The binder covers a largely hydrophobic patch of β-strands, and the loops around it, on a VRR-NUC domain-containing protein from a Thermoprotei archaeon. It is an 89-residue minibinder that lays its third and fourth helices across this surface. All structures and outcomes here are computed predictions, and none comes from an experiment.

Target: MRRRVKNPYRKGLRFEYRVRDALAELGLLVIRCARSKGTKWGLPSYDLVAIAPGPRVYLIECKAYEGARRDPKAGECARLYNCEYVVVTPSTLKSFIERVREEVREAIQEVMG

Starting binder, the first working design: MSLKDELKFAAEQLLKKAKTSKDPKKREIIKEIVDIVLNEDFDDFIDVLKKIQKLVQKLEKVDDDEDSDIGKLIAPVLIALANLYRANK

The two are predicted to dock like this:
């Protein structure tokens, strides 16, 4: 007999929380966004919005599998609003977090200096 | 449309959505976020981020729905705020 989980398990959602938590540990303000098809601002659907000191804004799609396609329209929209569009996968998460960590350090140093 | 007008518009949409909530705690938290965003001095953006982060964390505890529309409305407010702060640096 196959066991069924009472609450649906979502691999993508669990990876999304992992990315959110890693960014929050770096001190970023991170908002989870429900999936949306055409926001009022014309922004594509993003999983997370993260705000770093500086300020710097990341519009993030979280993909729990490799081979995710980057949406060129999403990148164009992000640049229009002075944000950076990022697709994060398990293989790119570490490098993305290290880049953000460095940028946060630089922004804090600039304020303190 | 100015960056300040963009921020005001986004904040008004967020407040409009908050009025449909039957939970007075959720409405009050959202009002508090909007008050900070519309009335804060830009002298310390890191402090503004910390204040909003605490309120967002409180809101997540009250709002247990993964598919909540609130996040979709907060994000434009924060994007507009970041752009306004950037322009005033």
């Amino acid at each position: 007999m196959r066991r069924r989980v009472k609450n649906p398990y979502r691999k993508g959602l669990r990876f999304e929380y992992r990315v959110r938590d890693a960014l929050a540990e770096l001190g970023l303000l991170v908002i989870r966004c429900a999936r949306s098809k055409g926001t009022k601002w014309g922004l594509p659907s993003y999983d997370l919005v993260a705000i770093a000191p500086g300020p710097r804004v990341y519009l993030i799609e979280c993909k729990a599998y490799e081979g995710a396609r980057r949406d060129p329209k999403a990148g164009e929209c992000a640049r229009l609003y002075n944000c950076e569009y990022v697709v994060v996968t398990p293989s790119t998460l570490k490098s993305f977090i290290e880049r953000v960590r460095e940028e946060v350090r630089e922004a804090i140093q600039e304020v303190m200096g | 449309m100015s960056l300040k007008d963009e921020l005001k518009f986004a904040a008004e949409q967020l407040l409009k959505k908050a009025k449909t909530s039957k939970d007075p705690k959720k409405r009050e938290i959202i009002k508090e976020i909007v008050d900070i965003v519309l009335n804060e001095d830009f002298d310390d953006f890191i402090d503004v981020l910390k204040k909003i982060q605490k309120l967002v964390q409180k809101l997540e505890k009250v709002d247990d729905d993964e598919d909540s529309d609130i996040g979709k409305l907060i994000a434009p407010v924060l994007i507009a705020l970041a752009n306004l702060y950037r322009a005033n640096k």

## Mutant 1: S68A

With S68A, in helix 4, predicted binding is essentially unchanged. The serine only grazes target A34, and the alanine has similarly faint contacts with target R32, C33 and A34. The hydroxyl seems to matter little, and the edit is not kept.

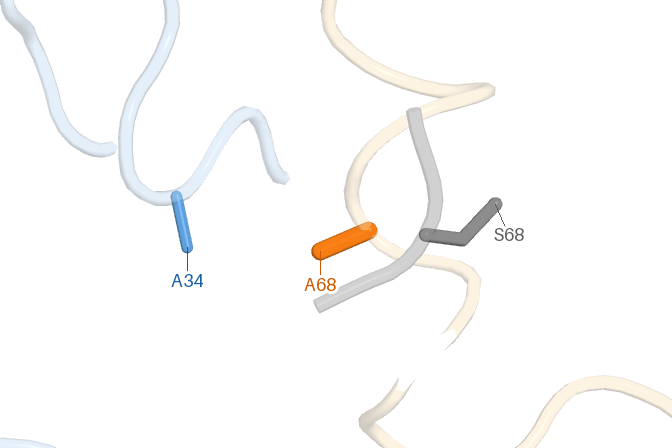
S68A beside target A34, with the old side chain in gray, the new one in orange and target residues in blue. In every panel, a dashed line is a polar contact in that particular model; the discussion ignores those that don't recur across predictions.

## Mutant 2: A10R

A10R, in helix 1, is predicted to improve binding. Alanine hardly reaches W41, in a target loop, whereas arginine rests against it. Arginine's long chain and flat, charged tip suit an aromatic ring, which may explain the gain. This mutant becomes the working design.

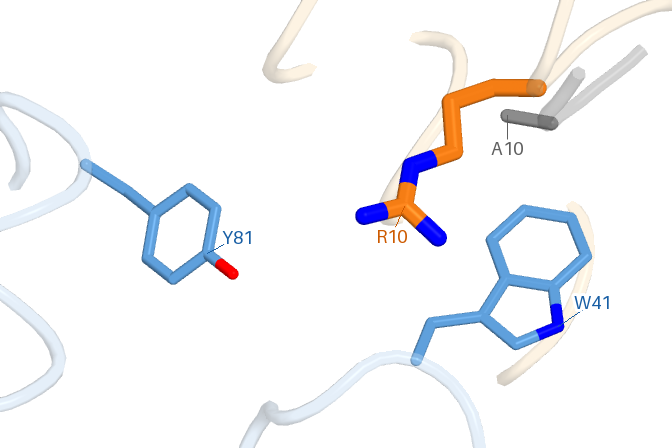
A10R with target W41 and Y81.

## Mutant 3: K50M, D69N, R86K

K50M in helix 3, with D69N and R86K in helix 4, is predicted to be neutral. Position 50 has no lasting target contact before or after, and N69 only brushes target S36. K86 still lies against target P55, but its hydrogen bond moves from that residue's backbone to the backbone of target N82. None of these edits is kept.

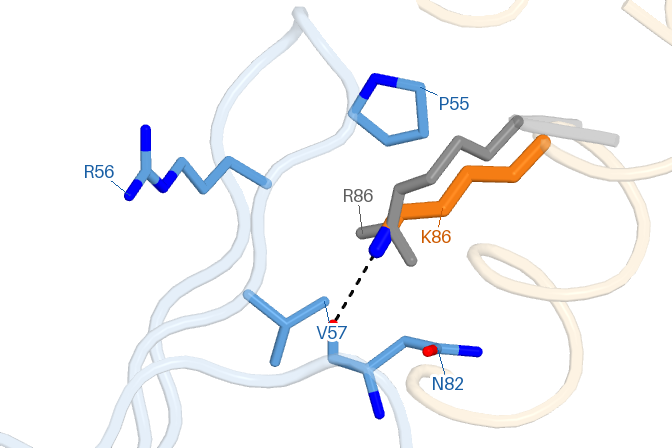
R86K with target P55, R56, V57 and N82.

## Mutant 4: R10V, F45A, L49F, I79Y

Together, R10V, F45A, L49F and I79Y are predicted to impair binding severely, so the working design stays. The mutant cannot be placed reliably on the target, leaving only the old contacts as clues. R10 meets target W41, F45 and L49 in helix 3 share target I51, and I79 in helix 4 touches target C83. Shrinking two side chains while enlarging two others plausibly leaves both gaps and clashes.

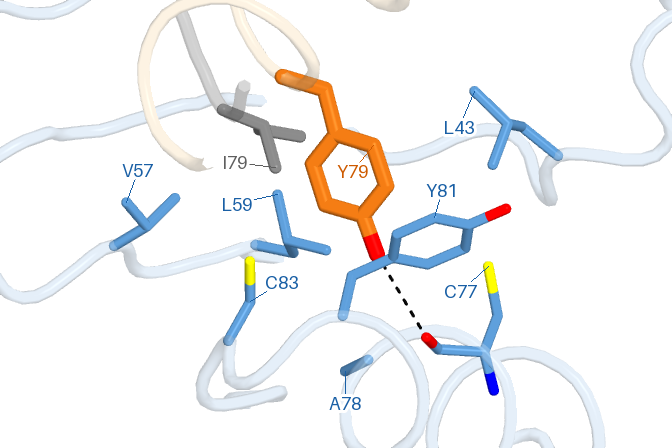
I79Y amid target residues including L43, Y81 and C83.

## Mutant 5: I46P, L78E, K89I

The mutant with I46P, L78E and K89I is far inferior by the score and is discarded. Its position on the target is uncertain, but each edit carries a risk. Proline may distort helix 3 where I46 meets target P53. Glutamate puts a charge where L78, in helix 4, covers the hydrophobic target residues L29, I31 and I51. At the binder's end, isoleucine may forfeit K89's hydrogen bond to the backbone of target G54.

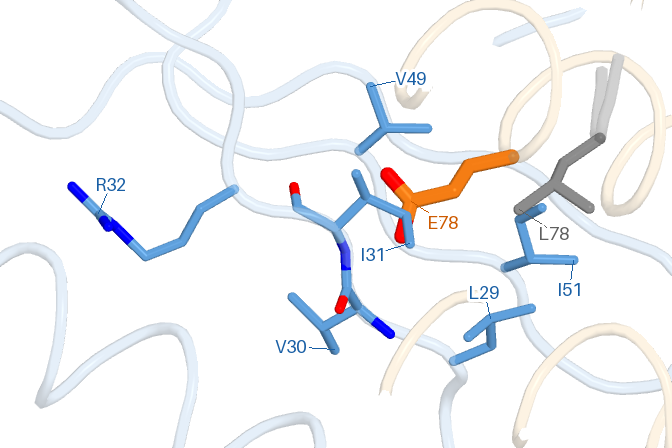
L78E laid onto the earlier design's pose, near target L29, I31 and I51.

## Mutant 6: L49T, D69L, L78R

Predicted binding is greatly reduced by L49T, D69L and L78R, and none is kept. No dependable bound arrangement emerges. D69 has no consistent target contact in the working design, so suspicion falls on the two leucines, which both cover target L29 and I51. A short polar residue and a charged one probably match that oily surface poorly.

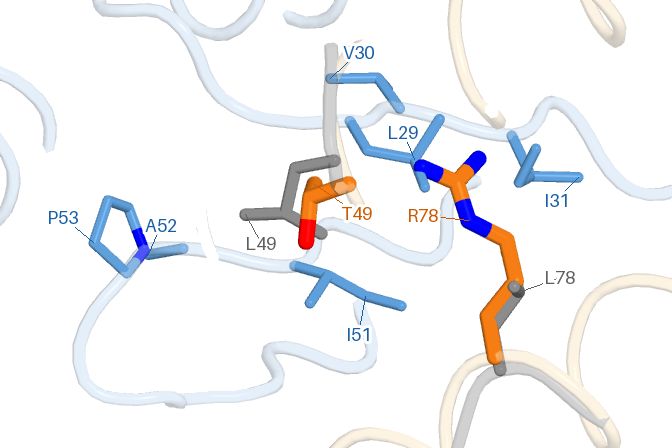
L78R and L49T laid onto the earlier design's pose, near target L29, I31, I51 and P53.

## Mutant 7: F45W

F45W is about level with the working design by the score and is not adopted. Phenylalanine touches target I51 and P55. Tryptophan keeps P55 and hydrogen-bonds to the backbone of target P53, as its ring NH allows. However, the I51 contact goes, and binder L49 loses target L29, so gains and losses may cancel.

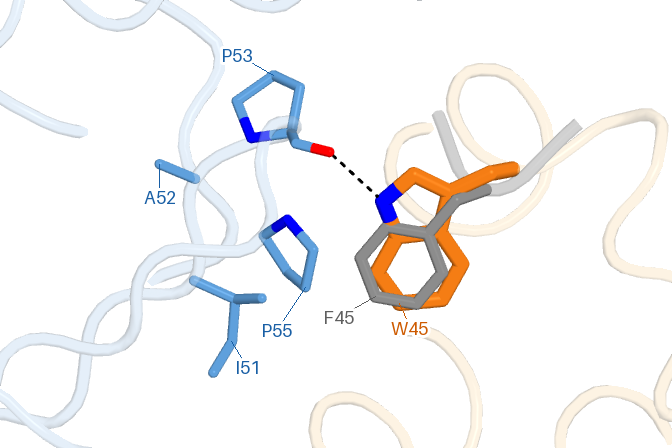
F45W with target I51, A52, P53 and P55.

## Mutant 8: R86K

On its own, R86K leaves predicted binding about the same. Lysine retains the positive charge and the contact with target P55, again shifting the backbone hydrogen bond to target N82. Binder E66 also gains a salt bridge to the target's R10, with no evident net benefit. The working design keeps its arginine.

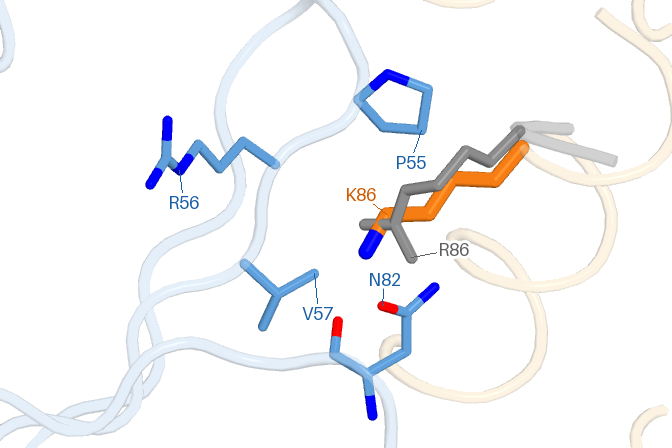
R86K beside target P55 and N82.

## Mutant 9: R10F, L49I, A75F, N83D

R10F, L49I, A75F and N83D are predicted to be strongly deleterious as a set, and are dropped. The new contacts cannot be read with confidence. In helix 4, the small A75 sits against target V49, where a phenyl ring may not fit, and aspartate cannot donate a side-chain hydrogen bond to the backbone of target Y81 as N83 can. The other two edits may disturb contacts around target W41 and L29.

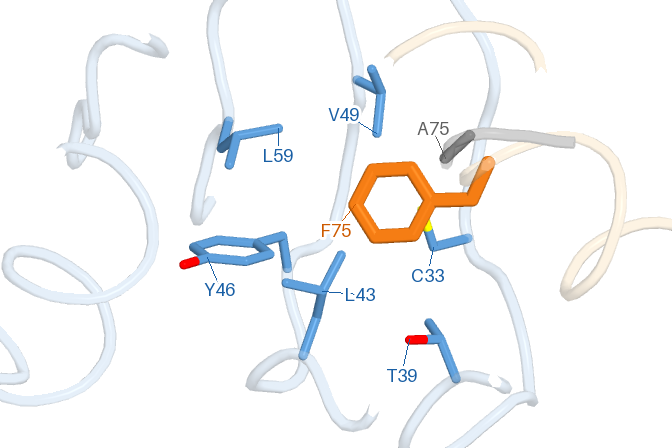
A75F amid target residues including L43, Y46 and V49.

## Mutant 10: L49M

L49M is predicted to be neutral and is not carried forward. Methionine keeps leucine's contacts with target I51 and P53 and exchanges L29 for A52, while binder K72 gains a hydrogen bond to target S36. The site appears to accept a flexible hydrophobic side chain of similar size.

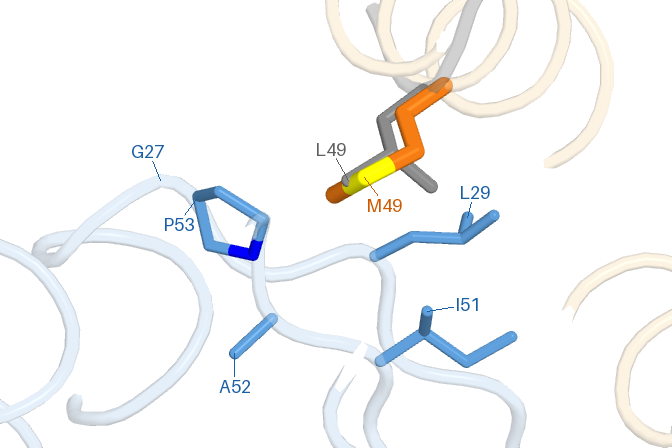
L49M with target L29, I51, A52 and P53.

## Mutant 11: A82I

The single edit A82I, in helix 4, is predicted to destabilize the complex greatly. Alanine touches only target P55, while isoleucine also reaches I51 and V57, and binder R86 gains contact with target N82. Yet binder L49 loses target L29, I79 loses target C83, and N83 loses its hydrogen bond to target Y81. The extra bulk probably props the helices out of position, so a local gain costs contacts elsewhere. The working design keeps A82.

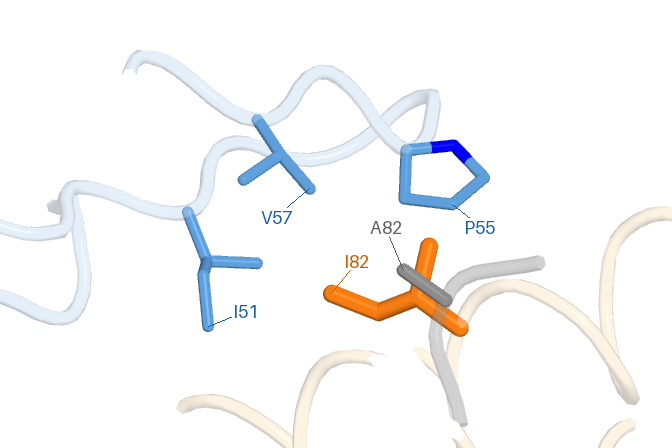
A82I with target I51, P55 and V57.

## Mutant 12: L49D, V56L, P76D, R86F

Combining L49D, V56L, P76D and R86F sharply reduces predicted binding, and the working design stands. The modelled complex is unreliable, so the cause is uncertain. The aspartates bring charge to sites that face nonpolar groups: target L29, I51 and P53 for L49, and target W41 for P76. R86F removes a hydrogen-bonding side chain, and V56L adds bulk beside target L29 and I31.

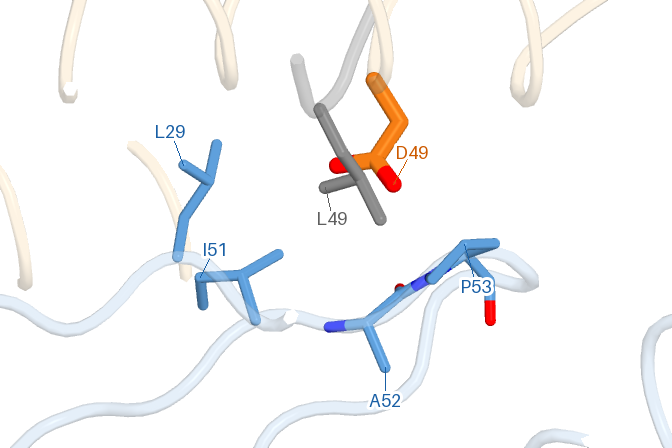
L49D with target L29, I51, A52 and P53.

## Mutant 13: N39S

Predicted binding is effectively unchanged by N39S, in helix 2. Neither side chain engages the target consistently. Binder K72 picks up a hydrogen bond to target S36, again without apparent advantage, and the edit is left out.

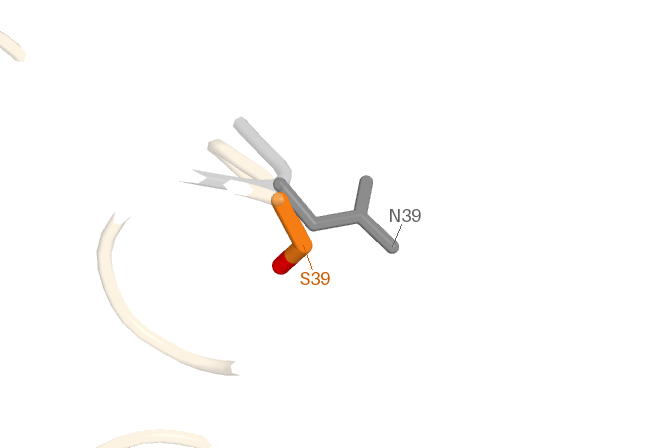
N39S, with no target residue near enough to be drawn.

## Mutant 14: K16E, K72E, P76L

K16E, K72E and P76L together are predicted to stabilize the complex, and all enter the working design. In helix 4, K72 touches target T39 and hydrogen-bonds to the backbone of target K37. E72 instead lies against target W41 and L43 and hydrogen-bonds to their backbones. L76 keeps proline's contact with target W41 and extends to L43 and Y81.

Nearby, binder R10 gains a hydrogen bond to the backbone of target W41, and I79 reaches target Y81. Position 16, in helix 1, stays out of the interface. A closer fit around the W41 loop is the likely explanation, though no edit can be credited alone.

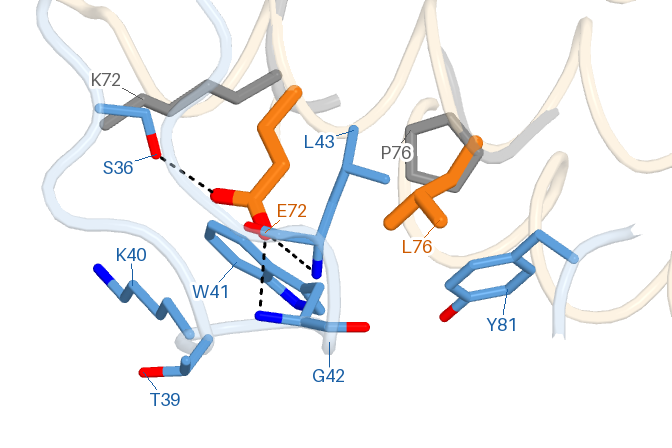
K72E and P76L with target residues including T39, W41, L43 and Y81.

## Mutant 15: F45W, I52L, Q53K, A82V

The mutant with F45W, I52L, Q53K and A82V is superior by the score and becomes the working design. Q53 touches target L29 and hydrogen-bonds to the backbone of L28. The longer K53 runs along target G27, L28 and L29 to bond with the backbone of A24. W45 again trades target I51 for a bond to the P53 backbone, and V82 adds target V57 to alanine's P55 contact.

There are costs: L52 has a weaker contact with target L29 than I52, and binder V56 and L78 lose target I31. Valine, one carbon smaller than isoleucine, may fit position 82 without the same disruption, but the surrounding edits differ and its contribution is not isolated.

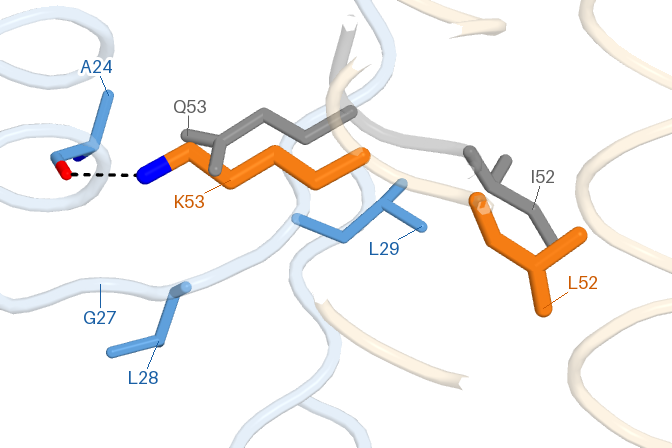
Q53K and I52L with target A24, G27, L28 and L29.

## Mutant 16: R10A, L49I, L73E, A75V

R10A, L49I, L73E and A75V are jointly predicted to impair binding and are not kept. A10 gives up arginine's hydrogen bond to target W41, while I49 loses target P53 and only skims L29 and I51. Salt bridges from binder E60 to target R20 and binder D69 to target K40 also vanish.

These losses seem to outweigh the gains. E73 keeps leucine's contact with target W41 and adds a hydrogen bond to it, V75 reaches target I31 as well as V49, and binder E72 bonds to target T39.

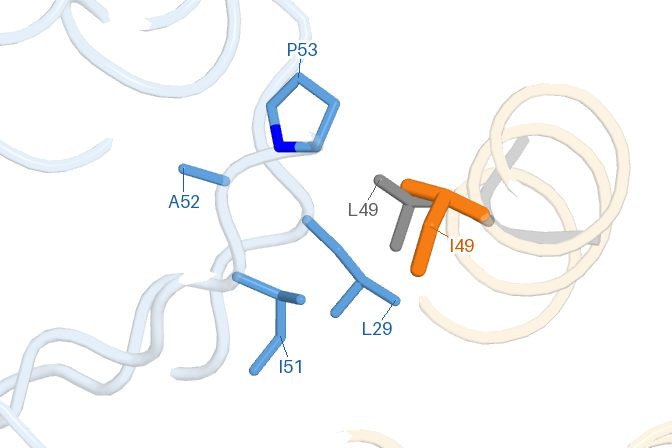
L49I with target L29, I51, A52 and P53.

## What this target wants

The best design is mutant 15, far superior to the start by the score. It carries A10R, K16E, F45W, I52L, Q53K, K72E, P76L and A82V.

Final binder: MSLKDELKFRAEQLLEKAKTSKDPKKREIIKEIVDIVLNEDFDDWIDVLKKLKKLVQKLEKVDDDEDSDIGELIALVLIALVNLYRANK

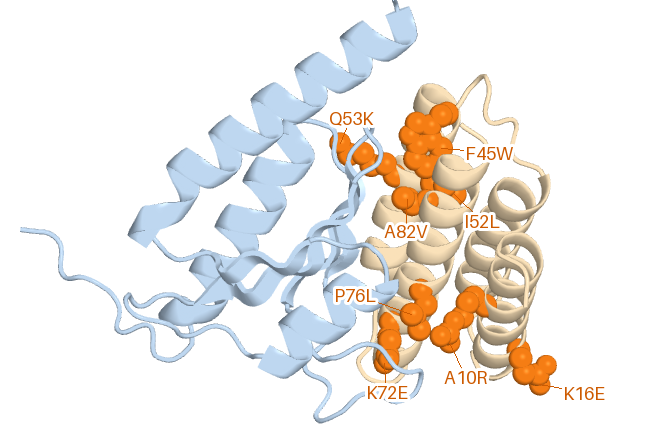
The final complex, with the target in pale blue, the binder in pale orange and side chains that differ from the start as orange spheres.

The predictions favor a hydrophobic center, with leucines at binder positions 49 and 78 over target L29 and I51. Methionine is tolerated at 49. Around them, A75 meets target V49, I79 meets target Y81 and C83, and an aromatic residue at 45 and a small one at 82 sit against target P55.

They also favor surrounding target W41. Arginine at binder position 10 is predicted to help on its own, while glutamate at 72 and leucine at 76 are supported as part of a group. At the rim, the favored design uses polar residues such as K53, N83 and R86 to bond to the target backbone, and E60 and D69 to pair with target R20 and K40.

The clearest single edit to avoid is isoleucine at 82. The predictions also disfavor polar or charged residues at 49 and 78, proline at 46 and large rings at 75 or 79, although those warnings come only from combined edits.